User: The target is a DUF3368 domain-containing protein from Chloroflexota.

Target sequence: MSAVSNASPLIALARIGRFTLLHDLFDYILVPVAVWQEVVAQGTDRPGSAECEAAADAGWLECQAIQDTWAATLLQAHLGPGESEVIVLARESSAEWLLMDDDLGRAYALRLGLPVKGTVGILVAASHAGLIQDLQEALDALRLEGFRISDHLYSRVLREARHAGLG

Starting minibinder sequence: NERLEEFKALLYELKRELKRKGESIDGLPGEYEEQLEEIFYLLDFGDREEQKEYMKEFNKILPD

In silico complex, binder last:
């Protein structure tokens, strides 16, 4: 089982000290070259850089180049390089999930029949799996670190979590 | 079920607004950002089976 991740979920989870949720939930993470460049090569000493390198050294994260560069070029008419390569790599690798926060990128993935999950969805899934005890605390940490979640959506996520018994 | 019905309702409202303005959703995350935010955050509660249903509804409402 594998997931292909864009930069935003990697950086966001690293910022709140919960990067290893990616291993626990998805087992194996693929990142395309564009994402590796953004987070690791160009992001030295920033959140996610050391975490991605450590995960690669530990064998549960891999940087993998896409083969279909034409498809990525077509997608780049609308999307950034990272989002474009994530979508192509997910199709090439038959990944079970795409991890992405960009709304337009998520729309393209859904249109192509590729399941997507954002950073908030990763935290919700982790809470369902018993990997985090306090979903509100995790969301608060995410917002404090600058991840954009509207007040309306924040309240909604917590309301739905309480009805499902997630706390 | 409840989340799916809400997802459908949000997509229907977006489609209706686009038709009123004579616009297409392709490339429009800016103007409809709030509506898209809510639509896509409903996906964050879904497992793979729920996502399949959301994909079907999304493609009915928002193809080119």
């Amino acid at each position: 089982m594998s997931a292909v991740s864009n930069a935003s979920p990697l950086i966001a989870l690293a910022r709140i000290g919960r990067f290893t949720l990616l291993h626990d939930l998805f087992d194996y993470i693929l990142v395309p070259v564009a994402v590796w460049q953004e987070v690791v090569a160009q992001g030295t000493d920033r959140p996610g850089s050391a975490e991605c390198e450590a995960a690669a050294d530990a064998g549960w994260l891999e940087c993998q180049a896409i083969q279909d560069t034409w498809a990525a070029t077509l997608l780049q008419a609308h999307l950034g390089p990272g989002e474009s390569e994530v979508i192509v790599l997910a199709r090439e690798s038959s990944a079970e999930w795409l991890l992405m926060d960009d709304d337009l990128g998520r729309a393209y993935a859904l249109r192509l029949g590729l399941p997507v999950k954002g950073t908030v969805g990763i935290l919700v899934a982790a809470s369902h799996a018993g990997l985090i005890q306090d979903l509100q605390e995790a969301l608060d940490a995410l917002r404090l670190e600058g991840f954009r979640i509207s007040d309306h959506l924040y309240s909604r996520v917590l309301r739905e979590a309480r009805h499902a018994g997630l706390g | 079920n409840e989340r799916l019905e809400e997802f459908k309702a949000l997509l229907y409202e977006l489609k209706r607004e686009l038709k009123r303005k004579g616009e297409s959703i392709d490339g429009l995350p800016g103007e409809y950002e709030e509506q898209l935010e809510e639509i896509f955050y409903l996906l964050d509660f879904g497992d793979r089976e729920e996502q399949k249903e959301y994909m079907k509804e999304f493609n009915k409402i928002l193809p080119d």

Everything said here about structures and binding comes from computational prediction, not measurement.

The first trial is Arg48→Tyr in the binder. How does it fare?

Model: It is predicted to be neutral, so the starting design remains the baseline. In the binder's third helix, Arg48 forms a salt bridge with target Glu96 and lies against Trp97. Tyrosine gives up the bridge but touches Trp97 and Pro115, so its ring may compensate for the lost charge pair.

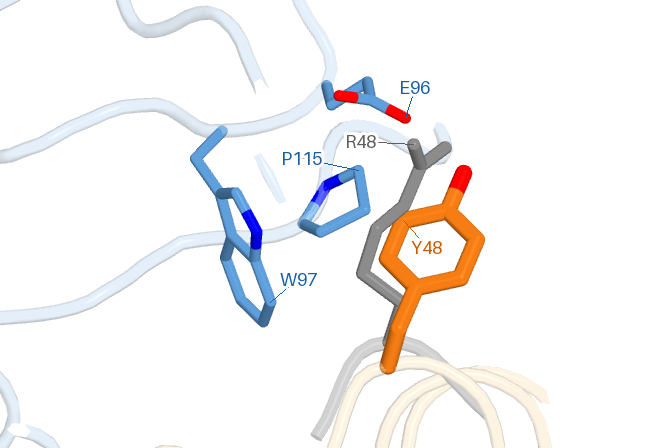
Arg48→Tyr beside Glu96, Trp97 and Pro115, with the old side chain gray, the new one orange and target residues blue. These views use one predicted model apiece and draw its polar contacts as dashes; the discussion ignores those that don't recur across predictions.

User: What about Gln51→Ser, on the same helix?

Model: This scores above the baseline and is carried forward. Both side chains touch target Trp97. Elsewhere, binder Asp26 gains a salt bridge with target Arg111, and binder Met55 reaches target Leu114. The shorter serine may let the binder settle more closely.

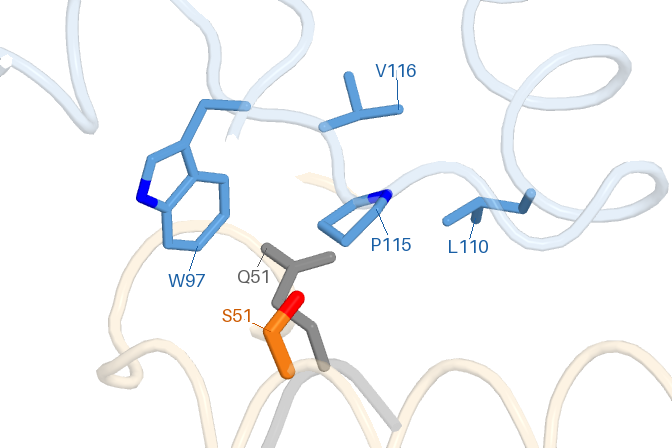
Gln51→Ser with target Trp97, Leu110, Pro115 and Val116.

User: And Ile25→Tyr + Glu33→Gln + Leu36→Tyr?

Model: The combination is predicted to be damaging and is dropped. Loop residue Ile25 and second-helix Glu33 have no consistent target contact in the baseline, while Leu36 only grazes target Asp103. The variant cannot be placed reliably on the target. Two bulky rings might crowd the interface, but no single substitution can be blamed.

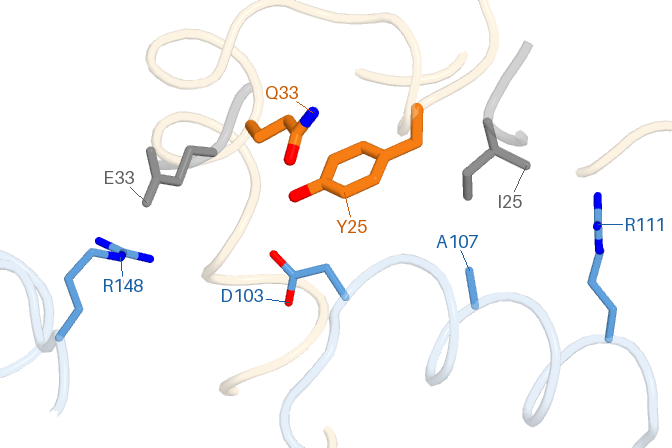
Ile25→Tyr and Glu33→Gln, overlaid on the earlier pose, with target Asp103, Ala107, Arg111 and Arg148.

User: How does Lys60→Arg compare?

Model: It is predicted to be tolerated, with no gain, and is not kept. Neither positively charged side chain makes lasting contact with the target from this third-helix site. Elsewhere, target Arg111 trades its salt bridge with binder Asp26 for a hydrogen bond to the backbone of binder Leu62.

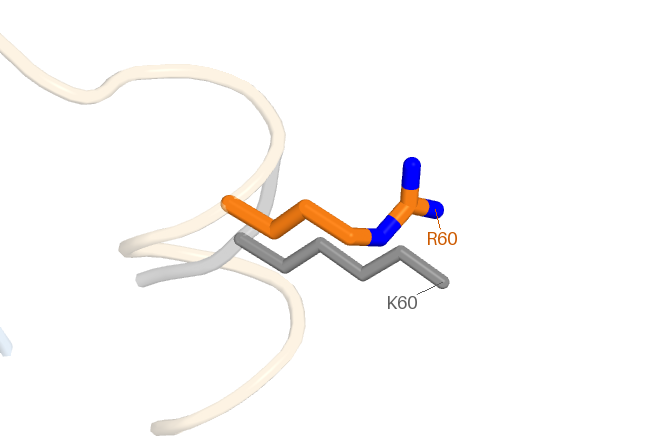
Lys60→Arg, with no target residue near enough to draw.

User: What does Phe40→Ala do?

Model: It gives a poorer predicted binder, so phenylalanine stays. From the second helix, Phe40 lies across target Asp103, Arg106, Ala107 and Leu110, and a backbone hydrogen bond links it to Arg106. With alanine, the binding position becomes uncertain. A methyl group probably cannot cover the surface that the ring does.

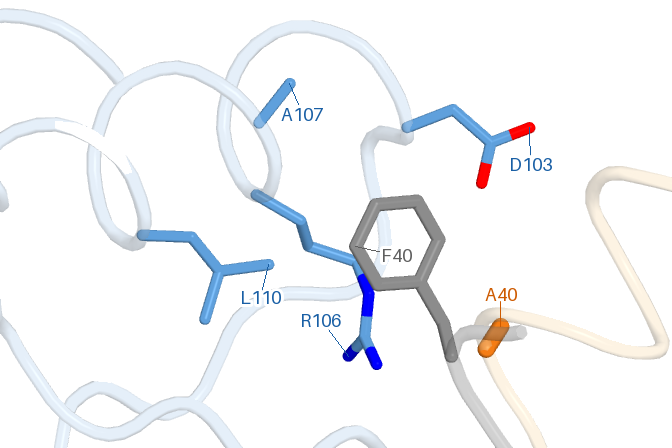
Phe40→Ala with target Asp103, Arg106, Ala107 and Leu110.

User: And Glu6→Phe, in the first helix?

Model: That scores below the baseline and is discarded. Glu6 makes a salt bridge with target Arg156, whereas the phenylalanine variant has no dependable docked arrangement. The likely cost is replacing the arginine's charged partner with a bulky, nonpolar group.

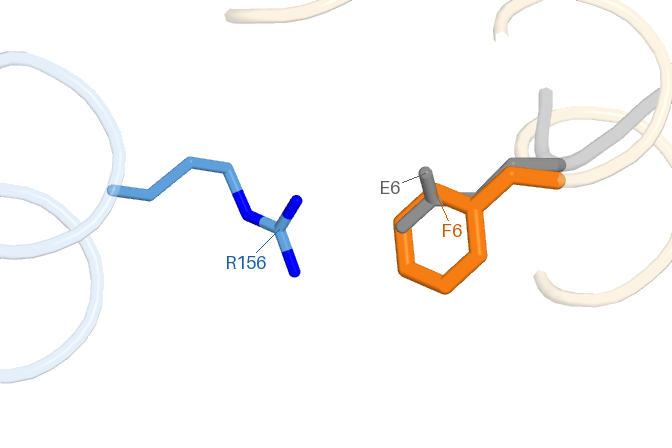
Glu6→Phe with target Arg156.

User: What happens with Asp26→Ile?

Model: The substitution is predicted to be deleterious, and Asp26 is retained. It sits in the loop before the second helix and pairs with target Arg111. Isoleucine cannot form that salt bridge, which may be why the prediction no longer settles on a placement.

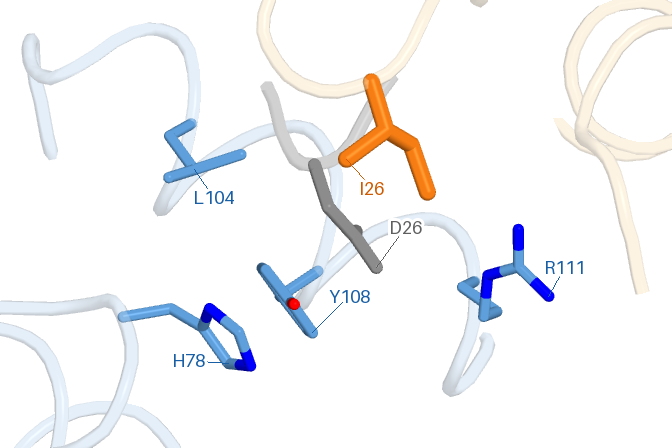
Asp26→Ile with target His78, Leu104, Tyr108 and Arg111.

User: Next is Leu43→Gly.

Model: This is predicted to be advantageous and becomes the baseline. Leu43, in the second helix, rests against target Leu110, while glycine merely brushes Val116. New contacts join binder Glu34 to target Ser150, Tyr41 to Val120 and Asn59 to Arg111, although binder Phe45 and Arg48 lose some of theirs. Glycine usually destabilizes a helix, but removing bulk here may allow a better overall fit.

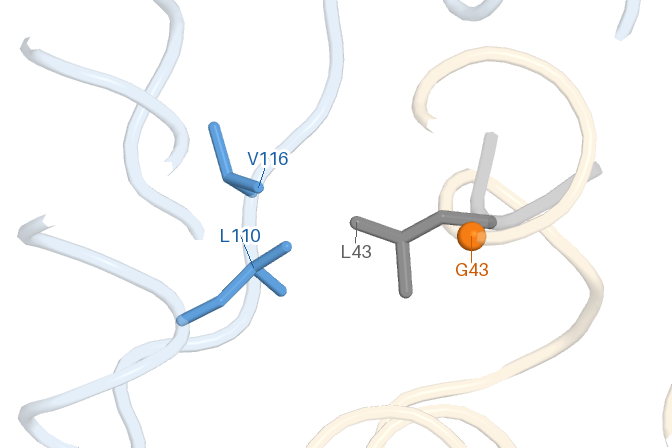
Leu43→Gly with target Leu110 and Val116.

User: How about Met55→Ile?

Model: It scores below the baseline and is not adopted. From the third helix, Met55 touches target Leu110, Gly113, Leu114 and Pro115. Isoleucine misses Leu114, and binder Glu37 loses its hydrogen bond to the backbone of target Ser150. The branched side chain may fit less easily than flexible methionine in this particular design.

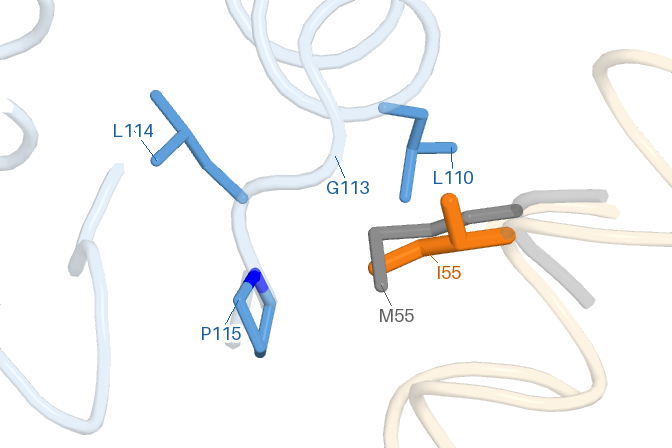
Met55→Ile with target Leu110, Gly113, Leu114 and Pro115.

User: What about Asp26→Pro?

Model: Proline is predicted to be severely damaging and is rejected. No trustworthy placement emerges. Like isoleucine, it removes the charge that pairs with target Arg111, and its constrained backbone may also distort the loop.

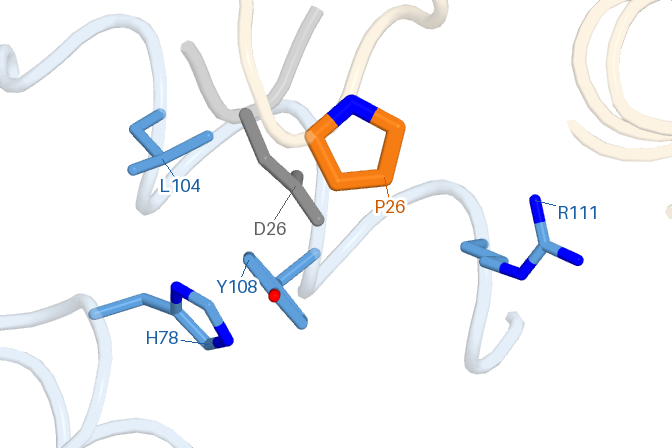
Asp26→Pro with target His78, Leu104, Tyr108 and Arg111.

User: And Asp26→Pro + Glu34→Arg + Asp44→Asn together?

Model: They score far below the baseline, which stands. There, Asp26 pairs with target Arg111, Glu34 touches Ser150, and Asp44 bridges to Arg106 while contacting Lys117 and Gly118. The variant has no clear binding position. Losing acidic groups probably suits this arginine-rich surface poorly, but Asp26→Pro is very costly alone, so the others' shares cannot be judged here.

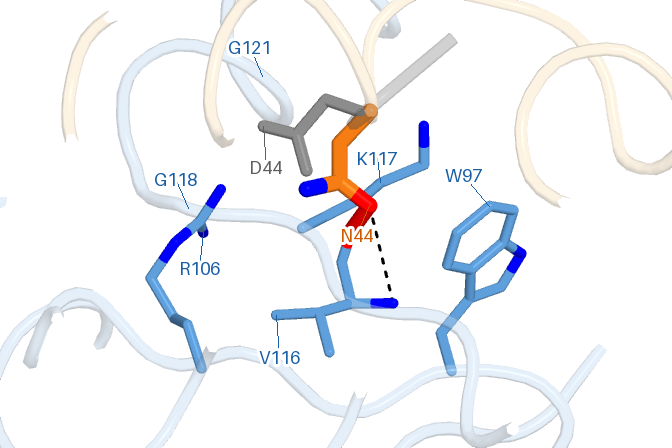
The Asp44→Asn part of the combination, with target Trp97, Arg106, Val116, Lys117, Gly118 and Gly121.

User: What is the outcome for Tyr41→Met?

Model: It is a much poorer predicted binder, so tyrosine stays. Tyr41, on the second helix, nestles against target Val120, Leu153, Arg156 and Val157 and hydrogen-bonds to Glu160. Methionine keeps only Val120 and Leu153, and binder Glu33 loses its salt bridge with target Arg148. The site seems to suit a broad ring with a polar tip.

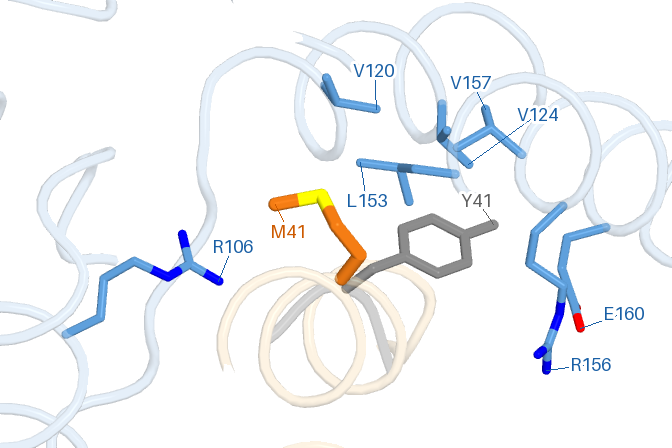
Tyr41→Met with target Val120, Leu153, Arg156, Val157 and Glu160.

User: What does Asp44→Asn do by itself?

Model: It is predicted to be strongly deleterious and is left out. The variant cannot be docked with confidence. Asparagine is nearly the same size as aspartate but uncharged, which points to the salt bridge from this second-helix position to target Arg106 as the important loss.

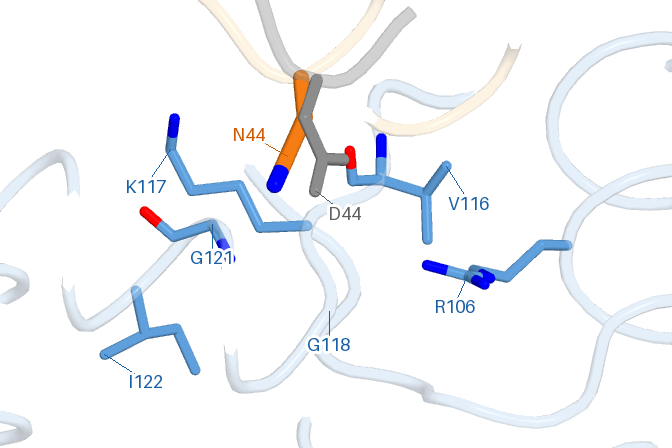
Asp44→Asn with target Arg106, Val116, Lys117, Gly118, Gly121 and Ile122.

User: And Arg3→His?

Model: This scores below the baseline, which is unchanged. In the first helix, Arg3 forms a salt bridge with target Glu160 but also lies near the like-charged Arg156. Histidine avoids that repulsion and makes a hydrogen bond to Glu160 instead. In this design, the relief apparently does not repay the lost bridge.

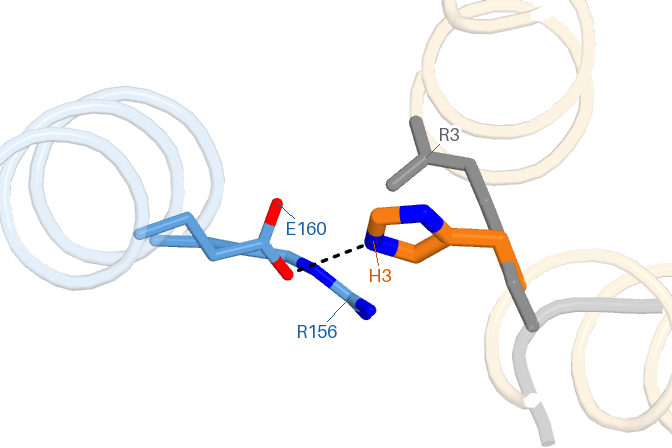
Arg3→His with target Arg156 and Glu160.

User: What about Arg3→His + Ile25→Leu + Met55→Ile?

Model: Together they are predicted to be highly beneficial, and all three enter the baseline. His3 again hydrogen-bonds to target Glu160. Leu25 rests against Arg111, where isoleucine only skimmed Leu104, Ala107 and Arg111. Ile55 touches Gly113, Leu114 and Pro115, giving up Leu110.

Arg3→His and Met55→Ile each score below the previous baseline alone, so their effects seem to depend on context. Ile25→Leu is not isolated, so the gain can only be credited to the set. Some contacts also disappear elsewhere, and the contact changes do not explain so large an improvement.

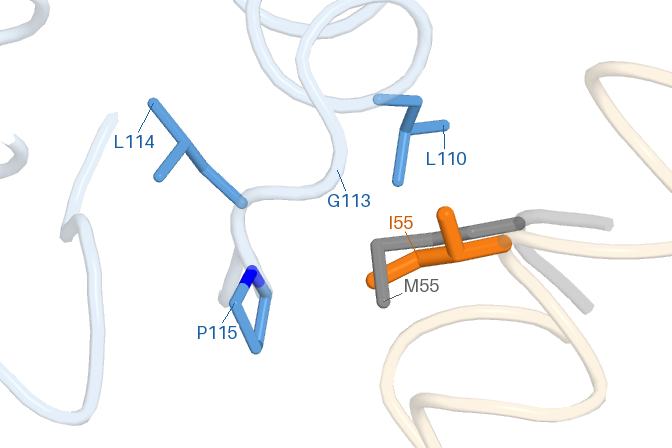
The Met55→Ile part of the combination, with target Leu110, Gly113, Leu114 and Pro115.

User: How does Asp44→Asn fare on this baseline?

Model: It is again predicted to be damaging, though less severely, and Asp44 stays. Asparagine preserves the contacts with target Lys117 and Gly121 and the hydrogen bond to the Gly118 backbone. Only the salt bridge with Arg106 disappears, strengthening the inference that the charge matters.

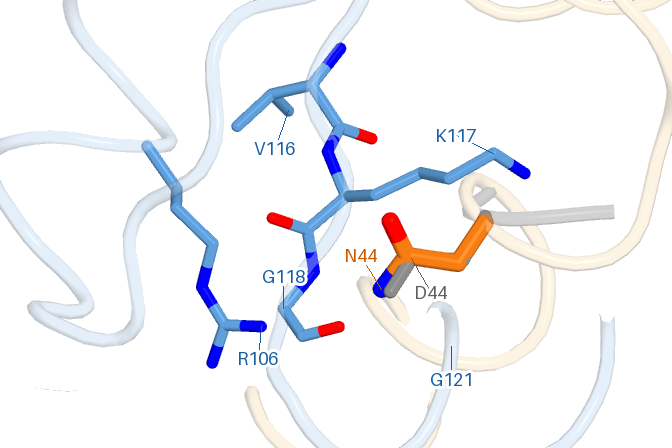
Asp44→Asn with target Arg106, Val116, Lys117, Gly118 and Gly121.

User: And Arg48→Leu?

Model: Leucine scores far below the baseline and is not kept. Arg48 now hydrogen-bonds to the backbone of target Glu96 and lies against Glu96 and Pro115. With leucine, the complex's arrangement is uncertain. Since tyrosine is tolerated in the starting design, the site may need reach or a polar tip more than positive charge.

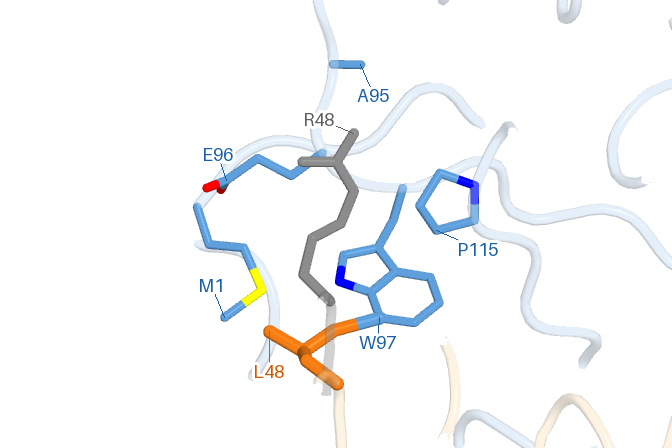
Arg48→Leu with target Met1, Ala95, Glu96, Trp97 and Pro115.

User: What about Tyr41→Met on this baseline?

Model: It gives a poorer predicted binder and is set aside. Methionine touches target Val120, Leu153 and Val157, but loses tyrosine's contact with Arg156 and its hydrogen bond to Glu160. Binder Phe45 picks up Val157 and Glu160, apparently without making up the difference.

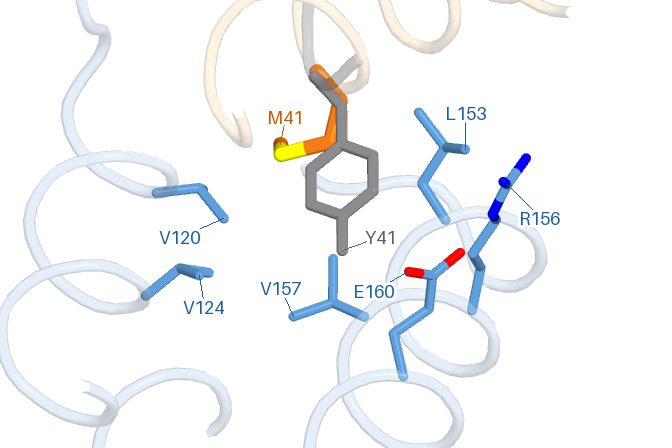
Tyr41→Met with target Val120, Val124, Leu153, Arg156, Val157 and Glu160.

User: And Phe40→Met?

Model: That is predicted to be severely deleterious, so Phe40 remains. Methionine keeps the backbone hydrogen bond and the contacts with target Arg106, Ala107 and Leu110, but misses Asp103. Binder Leu25 and Asp26 also lose hold of target Arg111. Together with the alanine result, this suggests that the broad, rigid ring helps seat the surrounding interface.

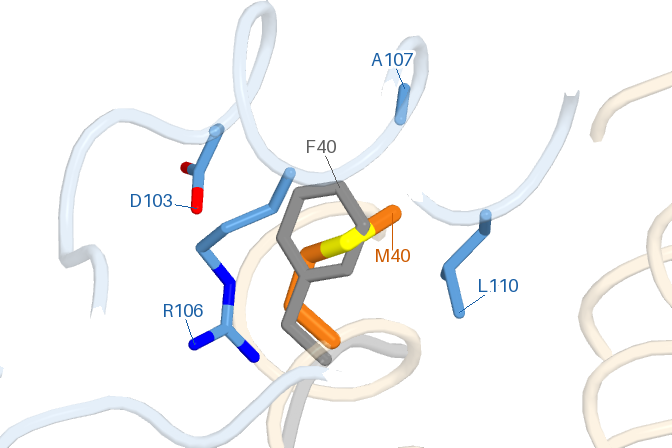
Phe40→Met with target Asp103, Arg106, Ala107 and Leu110.

User: Which design comes out best, and what does this target want?

Model: The best carries Arg3→His + Ile25→Leu + Leu43→Gly + Gln51→Ser + Met55→Ile. It is a far better predicted binder than the start, with a confidently modelled interface.

Final sequence: NEHLEEFKALLYELKRELKRKGESLDGLPGEYEEQLEEIFYLGDFGDREESKEYIKEFNKILPD

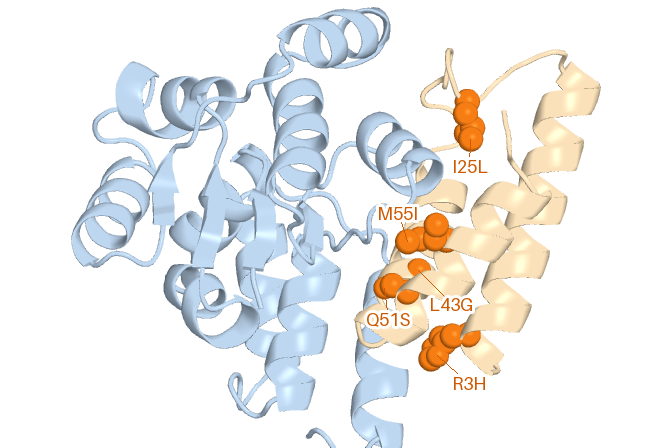
The final complex, with the target pale blue, the binder pale orange and the substituted side chains as orange spheres.

The predictions favor two aromatic anchors on the binder's second helix: Phe40 over target Ala107 and Leu110, and Tyr41 against Leu153 and Val157 with a hydrogen bond to Glu160. Around them, they favor acidic binder residues facing target arginines: Asp44 with Arg106, Asp26 with Arg111 and Glu6 with Arg156.

Binder position 48 appears to need a long side chain with a polar end near target Glu96 and Pro115, while small residues are favored at 43 and 51. His3, Leu25 and Ile55 are supported only as a set. The predictions argue against replacing either aromatic anchor with a slimmer side chain, removing the charges at 6, 26 or 44, or putting leucine at 48.